User: What is the target, and where does the binder sit?

Target: MPFVERIEAWRGQDVLDAGGEKIGRLEEVYYDPSTQQPVLLSVKSGILGRQLALVPAERATVSRNYVRVPYTGEQVGHSQGFRAEDELTGEQVAAVGAVFGLGWPVNGPLHSASLIERQLIEAEEARRRAEELELEAGRRHEQAHDARRRAAAASEEAQAAERERDQAQAEAEEARRRAEAANEQPSQD

Starting binder: MRRLSSSGSEPERLLRKLLFFRIFQEAMAERLRNSPPDEEFRIVPVNNGDNDFSDFKLIPVSRRR

In silico complex, binder last:
Amino acid sequence: MPFVERIEAWRGQDVLDAGGEKIGRLEEVYYDPSTQQPVLLSVKSGILGRQLALVPAERATVSRNYVRVPYTGEQVGHSQGFRAEDELTGEQVAAVGAVFGLGWPVNGPLHSASLIERQLIEAEEARRRAEELELEAGRRHEQAHDARRRAAAASEEAQAAERERDQAQAEAEEARRRAEAANEQPSQD
Amino acid sequence: MRRLSSSGSEPERLLRKLLFFRIFQEAMAERLRNSPPDEEFRIVPVNNGDNDFSDFKLIPVSRRR
Repeated sequence: MPFVERIEAWRGQDVLDAGGEKIGRLEEVYYDPSTQQPVLLSVKSGILGRQLALVPAERATVSRNYVRVPYTGEQVGHSQGFRAEDELTGEQVAAVGAVFGLGWPVNGPLHSASLIERQLIEAEEARRRAEELELEAGRRHEQAHDARRRAAAASEEAQAAERERDQAQAEAEEARRRAEAANEQPSQD
Repeated sequence: MRRLSSSGSEPERLLRKLLFFRIFQEAMAERLRNSPPDEEFRIVPVNNGDNDFSDFKLIPVSRRR
């Protein structure tokens, strides 16, 4: 809960230029996944609010209620034309660097804070599902074990019954042989 | 049933990495929530040794005269 509320509190904050004038609202923060550093901010501006400008994060300052960048609204305006993206390619990053006269050490891609948060939620859900499947596998393993024990007991009962049948058959055969021997030599006794 | 250790599945490793990232964002938001509304900070990477710059801190902007 706190992580989601914290991200929401940053998104939509006013973005101010060097002179303190509002130039738009913070839409997204883009991070270098290899360094985990903020590299670019996306700023939603204009009356329609359908396009985004990308601004370097390096020299931005933050406060409770706003973000300030050391650029003018005119400079930020030259970096418009982007759409909301989970990732920015190295080509997009280089294009922004050219607008602001910056050489980037980053070749892309950059990941949005929104993407990172969604990946975290998905990973937690995947972990929970894996734990549930492991518990179910344990239950099925015990059921199979119990079934094998029942089968073994049934097999032992069948074998005991077969031994009883074999013994009864042997006794009948022996009795028949005694009867046959008595008929062949009845006077001996 | 599998006991969790330092070695886990790929989702568990990703989760630990992303939770580390979220913890730093939470700390920054908490610091800002508890500061005066117009106090400004720079976000500065922190070297944790061996060029590990995954930590951040908020440095107040100096207002020298």

Model: The target is a PRC-barrel domain-containing protein from a Solirubrobacterales bacterium. The 65-residue minibinder lays its helix against target Trp10, Tyr31 and Leu120, while a strand hydrogen-bonds to the backbone of target Val62. All structures and outcomes here are computed and would need experiments to confirm them.

User: What happens to binding when the binder carries leucine in place of Glu26 and asparagine in place of Leu32?

Model: It is predicted to deteriorate sharply, and no reliable pose emerges. Binder Glu26 lies against target Phe3, and binder Leu32 against target Trp10, Val62 and Ser63, a largely greasy patch that may suit asparagine poorly. Each round builds on the running best, which is still the starting design.

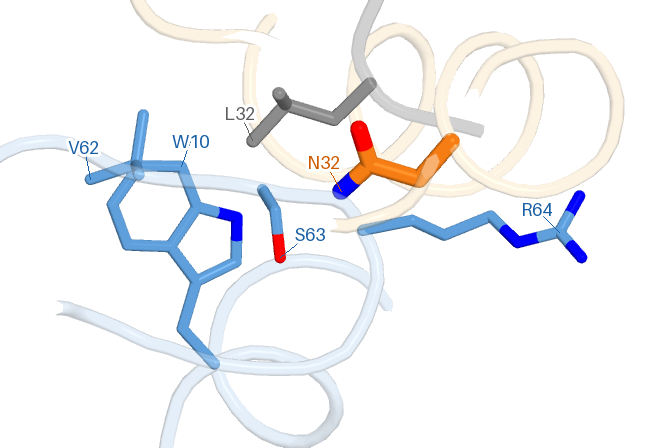
Asparagine (orange) in place of Leu32 (gray), laid onto the earlier pose, with target Trp10 and Val62 in blue. Each close-up shows one of several predicted models, with close polar atoms joined by dashes; the discussion ignores those that don't recur across predictions.

User: Categorise tryptophan in place of Leu19 with alanine in place of Phe41.

Model: Predicted to be affinity-reducing, with the binder's placement uncertain. Binder Leu19 touches target Leu120. Binder Phe41 bonds to target Val62 through its backbone, which alanine also offers, so the contacts leave the cause open.

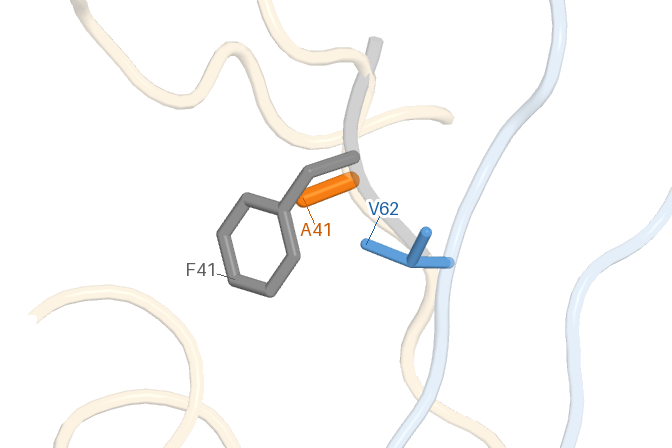
Alanine in place of Phe41, beside target Val62.

User: What do isoleucine in place of Leu15 and proline in place of Asp38 do to the complex?

Model: They are expected to weaken it greatly, leaving no trustworthy pose. Binder Leu15 rests on target Ala123, Glu124 and Arg127, and binder Asp38 grazes target Tyr66. Proline restricts the backbone and might distort its loop.

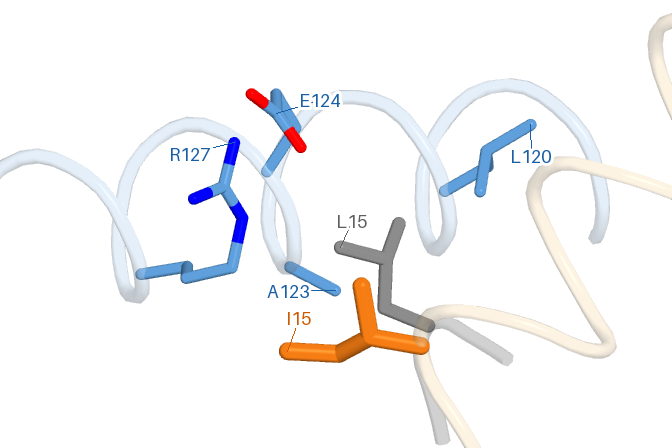
Isoleucine in place of Leu15, laid onto the earlier pose, near target Ala123 and Arg127.

User: What happens with isoleucine in place of Leu15 and aspartate in place of Ser54?

Model: Predicted binding stays level, so the start remains the running best. Binder Ile15 keeps target Ala123 and Arg127 but loses Glu124, and binder Asp54, like the serine, only skims the surface. Isoleucine seems tolerable, casting suspicion on the previous round's proline.

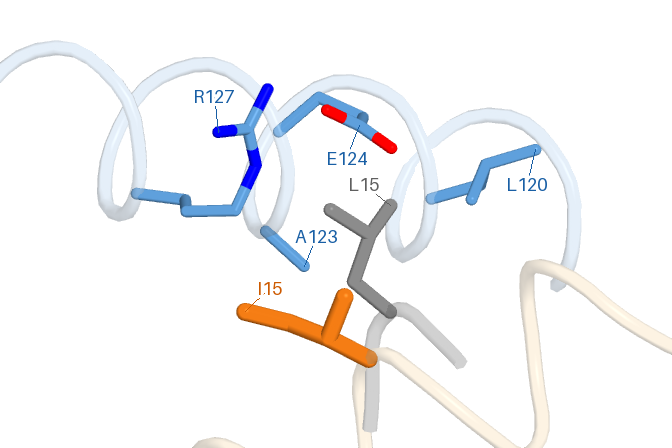
Isoleucine in place of Leu15, with target Ala123, Glu124 and Arg127.

User: Categorise leucine in place of Met1, leucine in place of Gln25, asparagine in place of Leu32 and proline in place of Glu40.

Model: Strongly affinity-reducing in the prediction, with no settled pose. Binder Gln25 hydrogen-bonds to target Tyr31, while binder Glu40 bonds to target Thr61 and Tyr66 and pairs with Arg68. Leucine and proline side chains cannot supply those links, which may explain part of the loss.

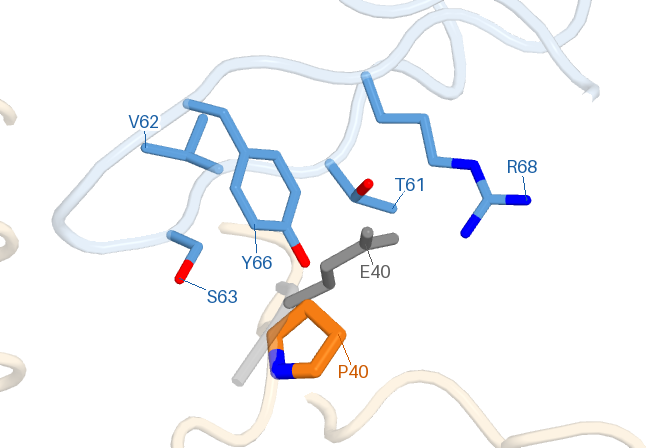
Proline in place of Glu40, near target Thr61, Tyr66 and Arg68.

User: How does the complex fare with phenylalanine in place of Arg22, methionine in place of Glu26, isoleucine in place of Met28 and histidine in place of Leu32?

Model: It is predicted to weaken, and its geometry becomes uncertain. The original side chains cover target Phe3, Trp10, Val62 and Leu120, so reshaping this helix face may spoil the fit.

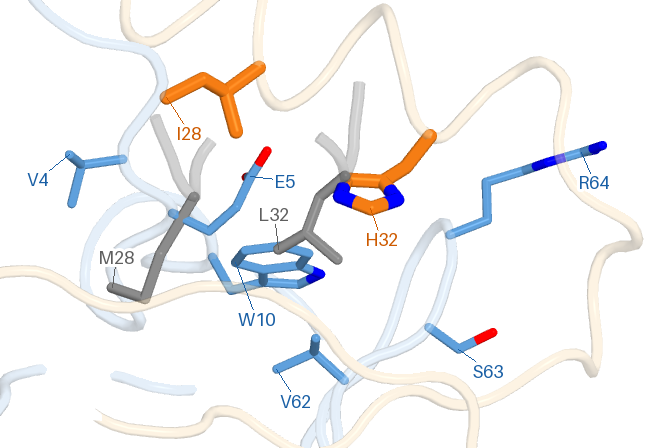
Histidine in place of Leu32 and isoleucine in place of Met28, near target Trp10 and Val62.

User: What happens with threonine in place of Met1 and asparagine in place of Ala27?

Model: Computed binding stays level, and neither is kept. Neither position steadily touches the target, before or after.

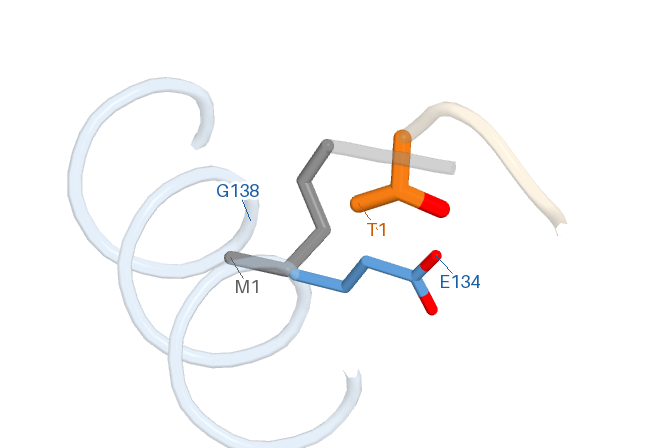
Threonine in place of Met1, the old binder laid onto the new pose, with target Glu134 and Gly138.

User: Categorise proline in place of Ser54 with lysine in place of Phe56.

Model: Predicted to be strongly affinity-enhancing, making this the running best. Binder Pro54 rests on target Thr35 and Gln36, where serine hardly makes contact. Binder Lys56 keeps target Gln37 and trades packing on Pro38 for a hydrogen bond to Gln36's backbone. Together they seem to fit this target loop more closely.

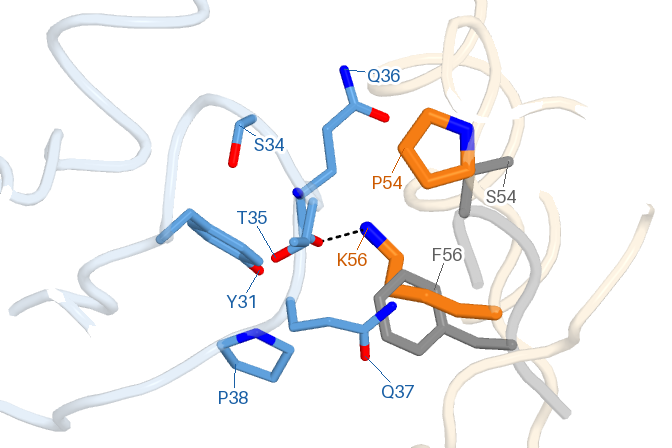
Lysine in place of Phe56 and proline in place of Ser54, along target Thr35 to Pro38.

User: What do asparagine in place of Leu19, phenylalanine in place of Gln25, threonine in place of Leu32 and aspartate in place of Arg63 do to the complex?

Model: They are expected to weaken it greatly, with no dependable pose. Losing the hydrogen bond to target Tyr31 and leucine packing on target Leu120 and Val62 may outweigh any relief of repulsion near target Arg68.

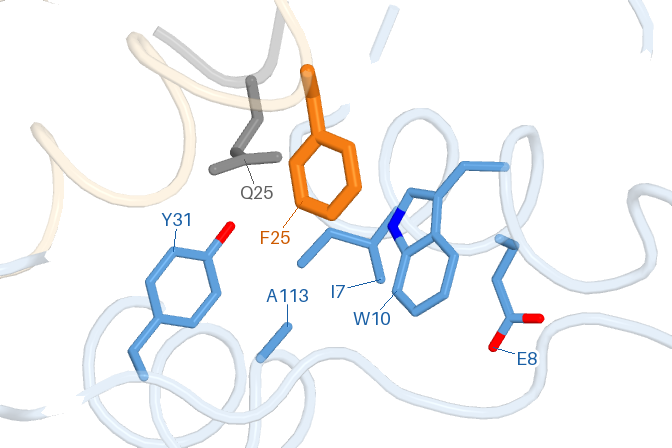
Phenylalanine in place of Gln25, near target Glu8 and Tyr31.

User: What happens with arginine in place of each of Leu14, Lys17 and Leu19, plus tyrosine in place of Phe21?

Model: Predicted binding improves, and all four carry forward. Binder Arg19 exchanges packing on target Leu120 for a salt bridge to Glu124, despite nearby Arg127. Binder Tyr21 retains ring packing and adds hydrogen bonds to target Glu8 and Glu117. Binder Arg14 and Arg17 change little. Complementing the target's acids plausibly helps, though no replacement is isolated.

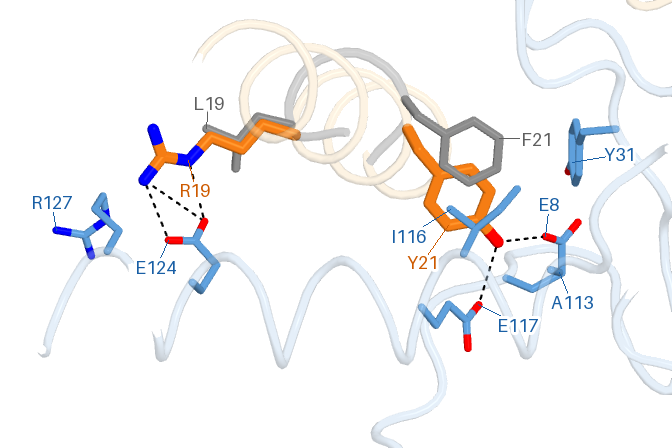
Tyrosine in place of Phe21 and arginine in place of Leu19, with target Glu8, Glu117 and Glu124.

User: Categorise alanine in place of Ser35 with proline in place of Lys56.

Model: Markedly affinity-reducing, as modelled. Binder Ala35 preserves the backbone bond to target Arg64, but binder Pro56 loses the bond to target Gln36. Binder Tyr21 also loses its hydrogen bonds, suggesting the disturbance spreads.

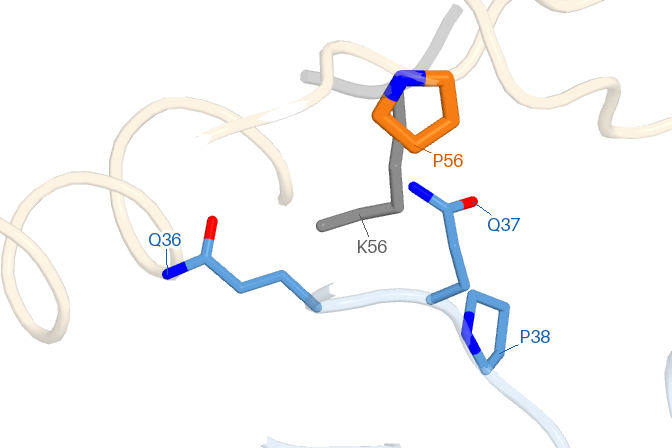
Proline in place of Lys56, beside target Gln36 and Gln37.

User: What do phenylalanine in place of Leu15 and arginine in place of Glu40 do to the complex?

Model: They are predicted to weaken it severely, and no convincing pose remains. Arginine puts positive charge where glutamate pairs with target Arg68, while phenylalanine may crowd target Ala123. Either could be responsible.

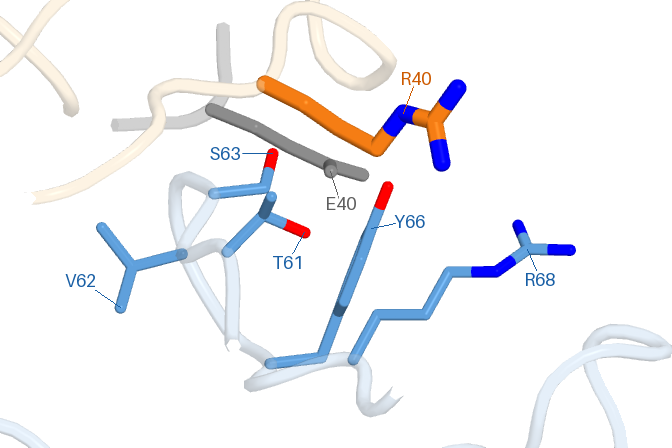
Arginine in place of Glu40, near target Tyr66 and Arg68.

User: What happens with serine in place of Phe20 and glycine in place of Asp38?

Model: Modelled binding improves, and both join the running best. Binder Ser20 hydrogen-bonds to target Gln36, which phenylalanine only brushes. Binder Gly38 makes little contact, but its flexibility may enable neighbouring Glu39's new backbone bond to target Ser63.

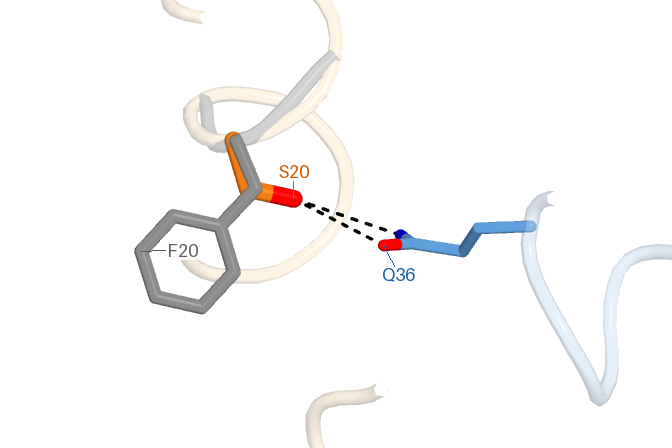
Serine in place of Phe20, beside target Gln36.

User: Categorise histidine in place of Arg14 with leucine in place of Lys56.

Model: Predicted to be affinity-reducing. Binder position 14 stays peripheral. Leucine still touches target Gln37 but cannot make lysine's hydrogen bond, and binder Arg19 loses its salt bridge. Both losses may matter.

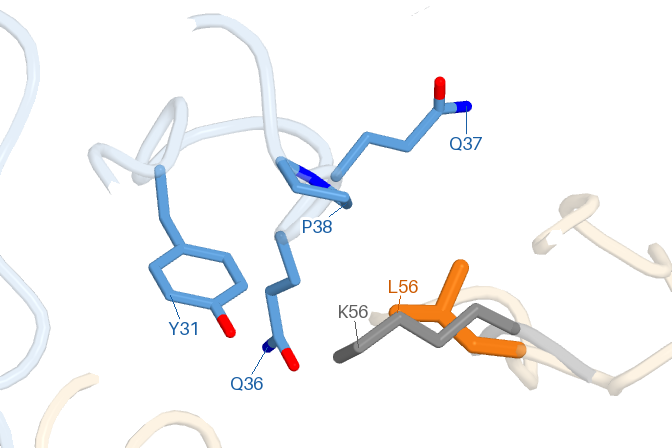
Leucine in place of Lys56, beside target Gln36 and Gln37.

User: What do tryptophan in place of Leu18 and lysine in place of Glu39 do to the strength of the complex?

Model: They are expected to weaken it greatly, and the binder can no longer be placed reliably. Binder Leu18 nestles against target Gln119 and Leu120, where a bulky tryptophan may not fit. Binder Glu39 reaches target Ser63 through its backbone, so that contact says little about the charge reversal.

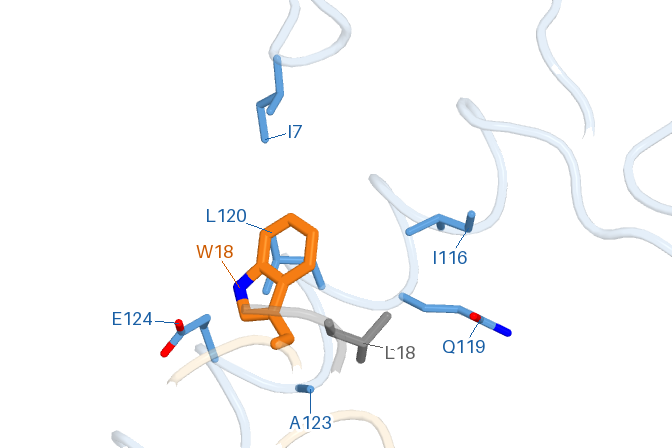
Tryptophan in place of Leu18, laid onto the earlier pose, near target Gln119 and Leu120.

User: What happens with lysine in place of Arg17, isoleucine in place of Asn51, tyrosine in place of Lys56 and valine in place of Ile59?

Model: Predicted binding deteriorates. Binder Tyr56 bonds to the backbone of target Thr35 and Gln36, and binder Ile51 and Val59 lack steady contact. The cost may lie in binder Lys17 and Gln25 losing bonds to target Gln36 and Ala9, respectively.

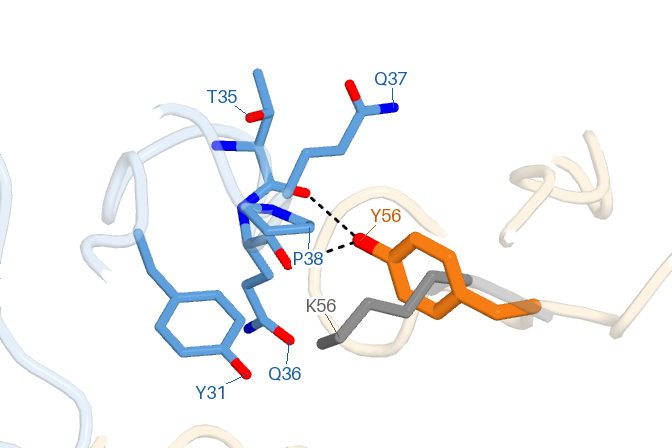
Tyrosine in place of Lys56, beside target Thr35, Gln36 and Gln37.

User: Categorise asparagine in place of Ala29 with tyrosine in place of Arg33.

Model: Affinity-neutral in the prediction, so neither is kept. Both original residues only graze the target. Binder Asn29 now leans on target Ala9, while binder Tyr33 meets target Phe3 and makes a backbone bond to target Arg64. The contacts do not explain why these additions bring no gain.

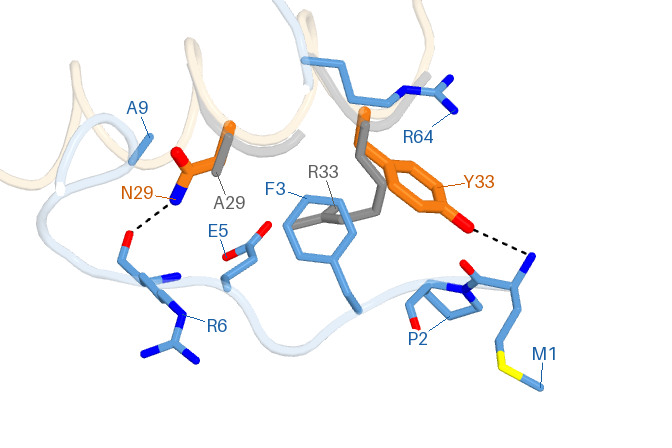
Asparagine in place of Ala29 and tyrosine in place of Arg33, near target Phe3, Ala9 and Arg64.

User: Which design comes out best overall?

Model: The one carrying Arg14, Arg17, Arg19, Ser20, Tyr21, Gly38, Pro54 and Lys56. It is predicted to bind far better than the start, with a confidently modelled interface.

Final binder: MRRLSSSGSEPERRLRRLRSYRIFQEAMAERLRNSPPGEEFRIVPVNNGDNDFPDKKLIPVSRRR

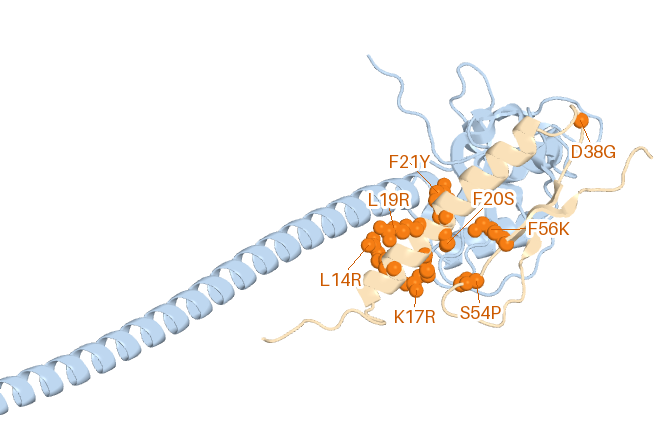
The whole final complex, with the target pale blue, the binder pale orange and the side chains that differ from the start as orange spheres.

User: What does this target want from a binder?

Model: The predictions favor a helix with medium-sized greasy side chains at binder positions 15, 18, 28 and 32, covering target Leu120, Ala123, Trp10 and Val62. Between them they favor polar partners: binder Arg19 and Arg22 for target Glu124, binder Tyr21 for target Glu117, and binder Gln25 for target Tyr31.

The target loop around Gln36 appears to suit hydrogen bonds from binder Ser20 and Lys56, with Pro54 packed alongside. At the target's strands, binder Glu40 supplies an acid for target Arg68, and binder Phe41 pairs backbones with target Val62.

The predictions disfavor large rings at binder positions 15 and 18, greasy residues at 25, polar ones at 32, proline or arginine at 40, and proline or leucine at 56. Every replacement comes with others, so each of these preferences is an inference.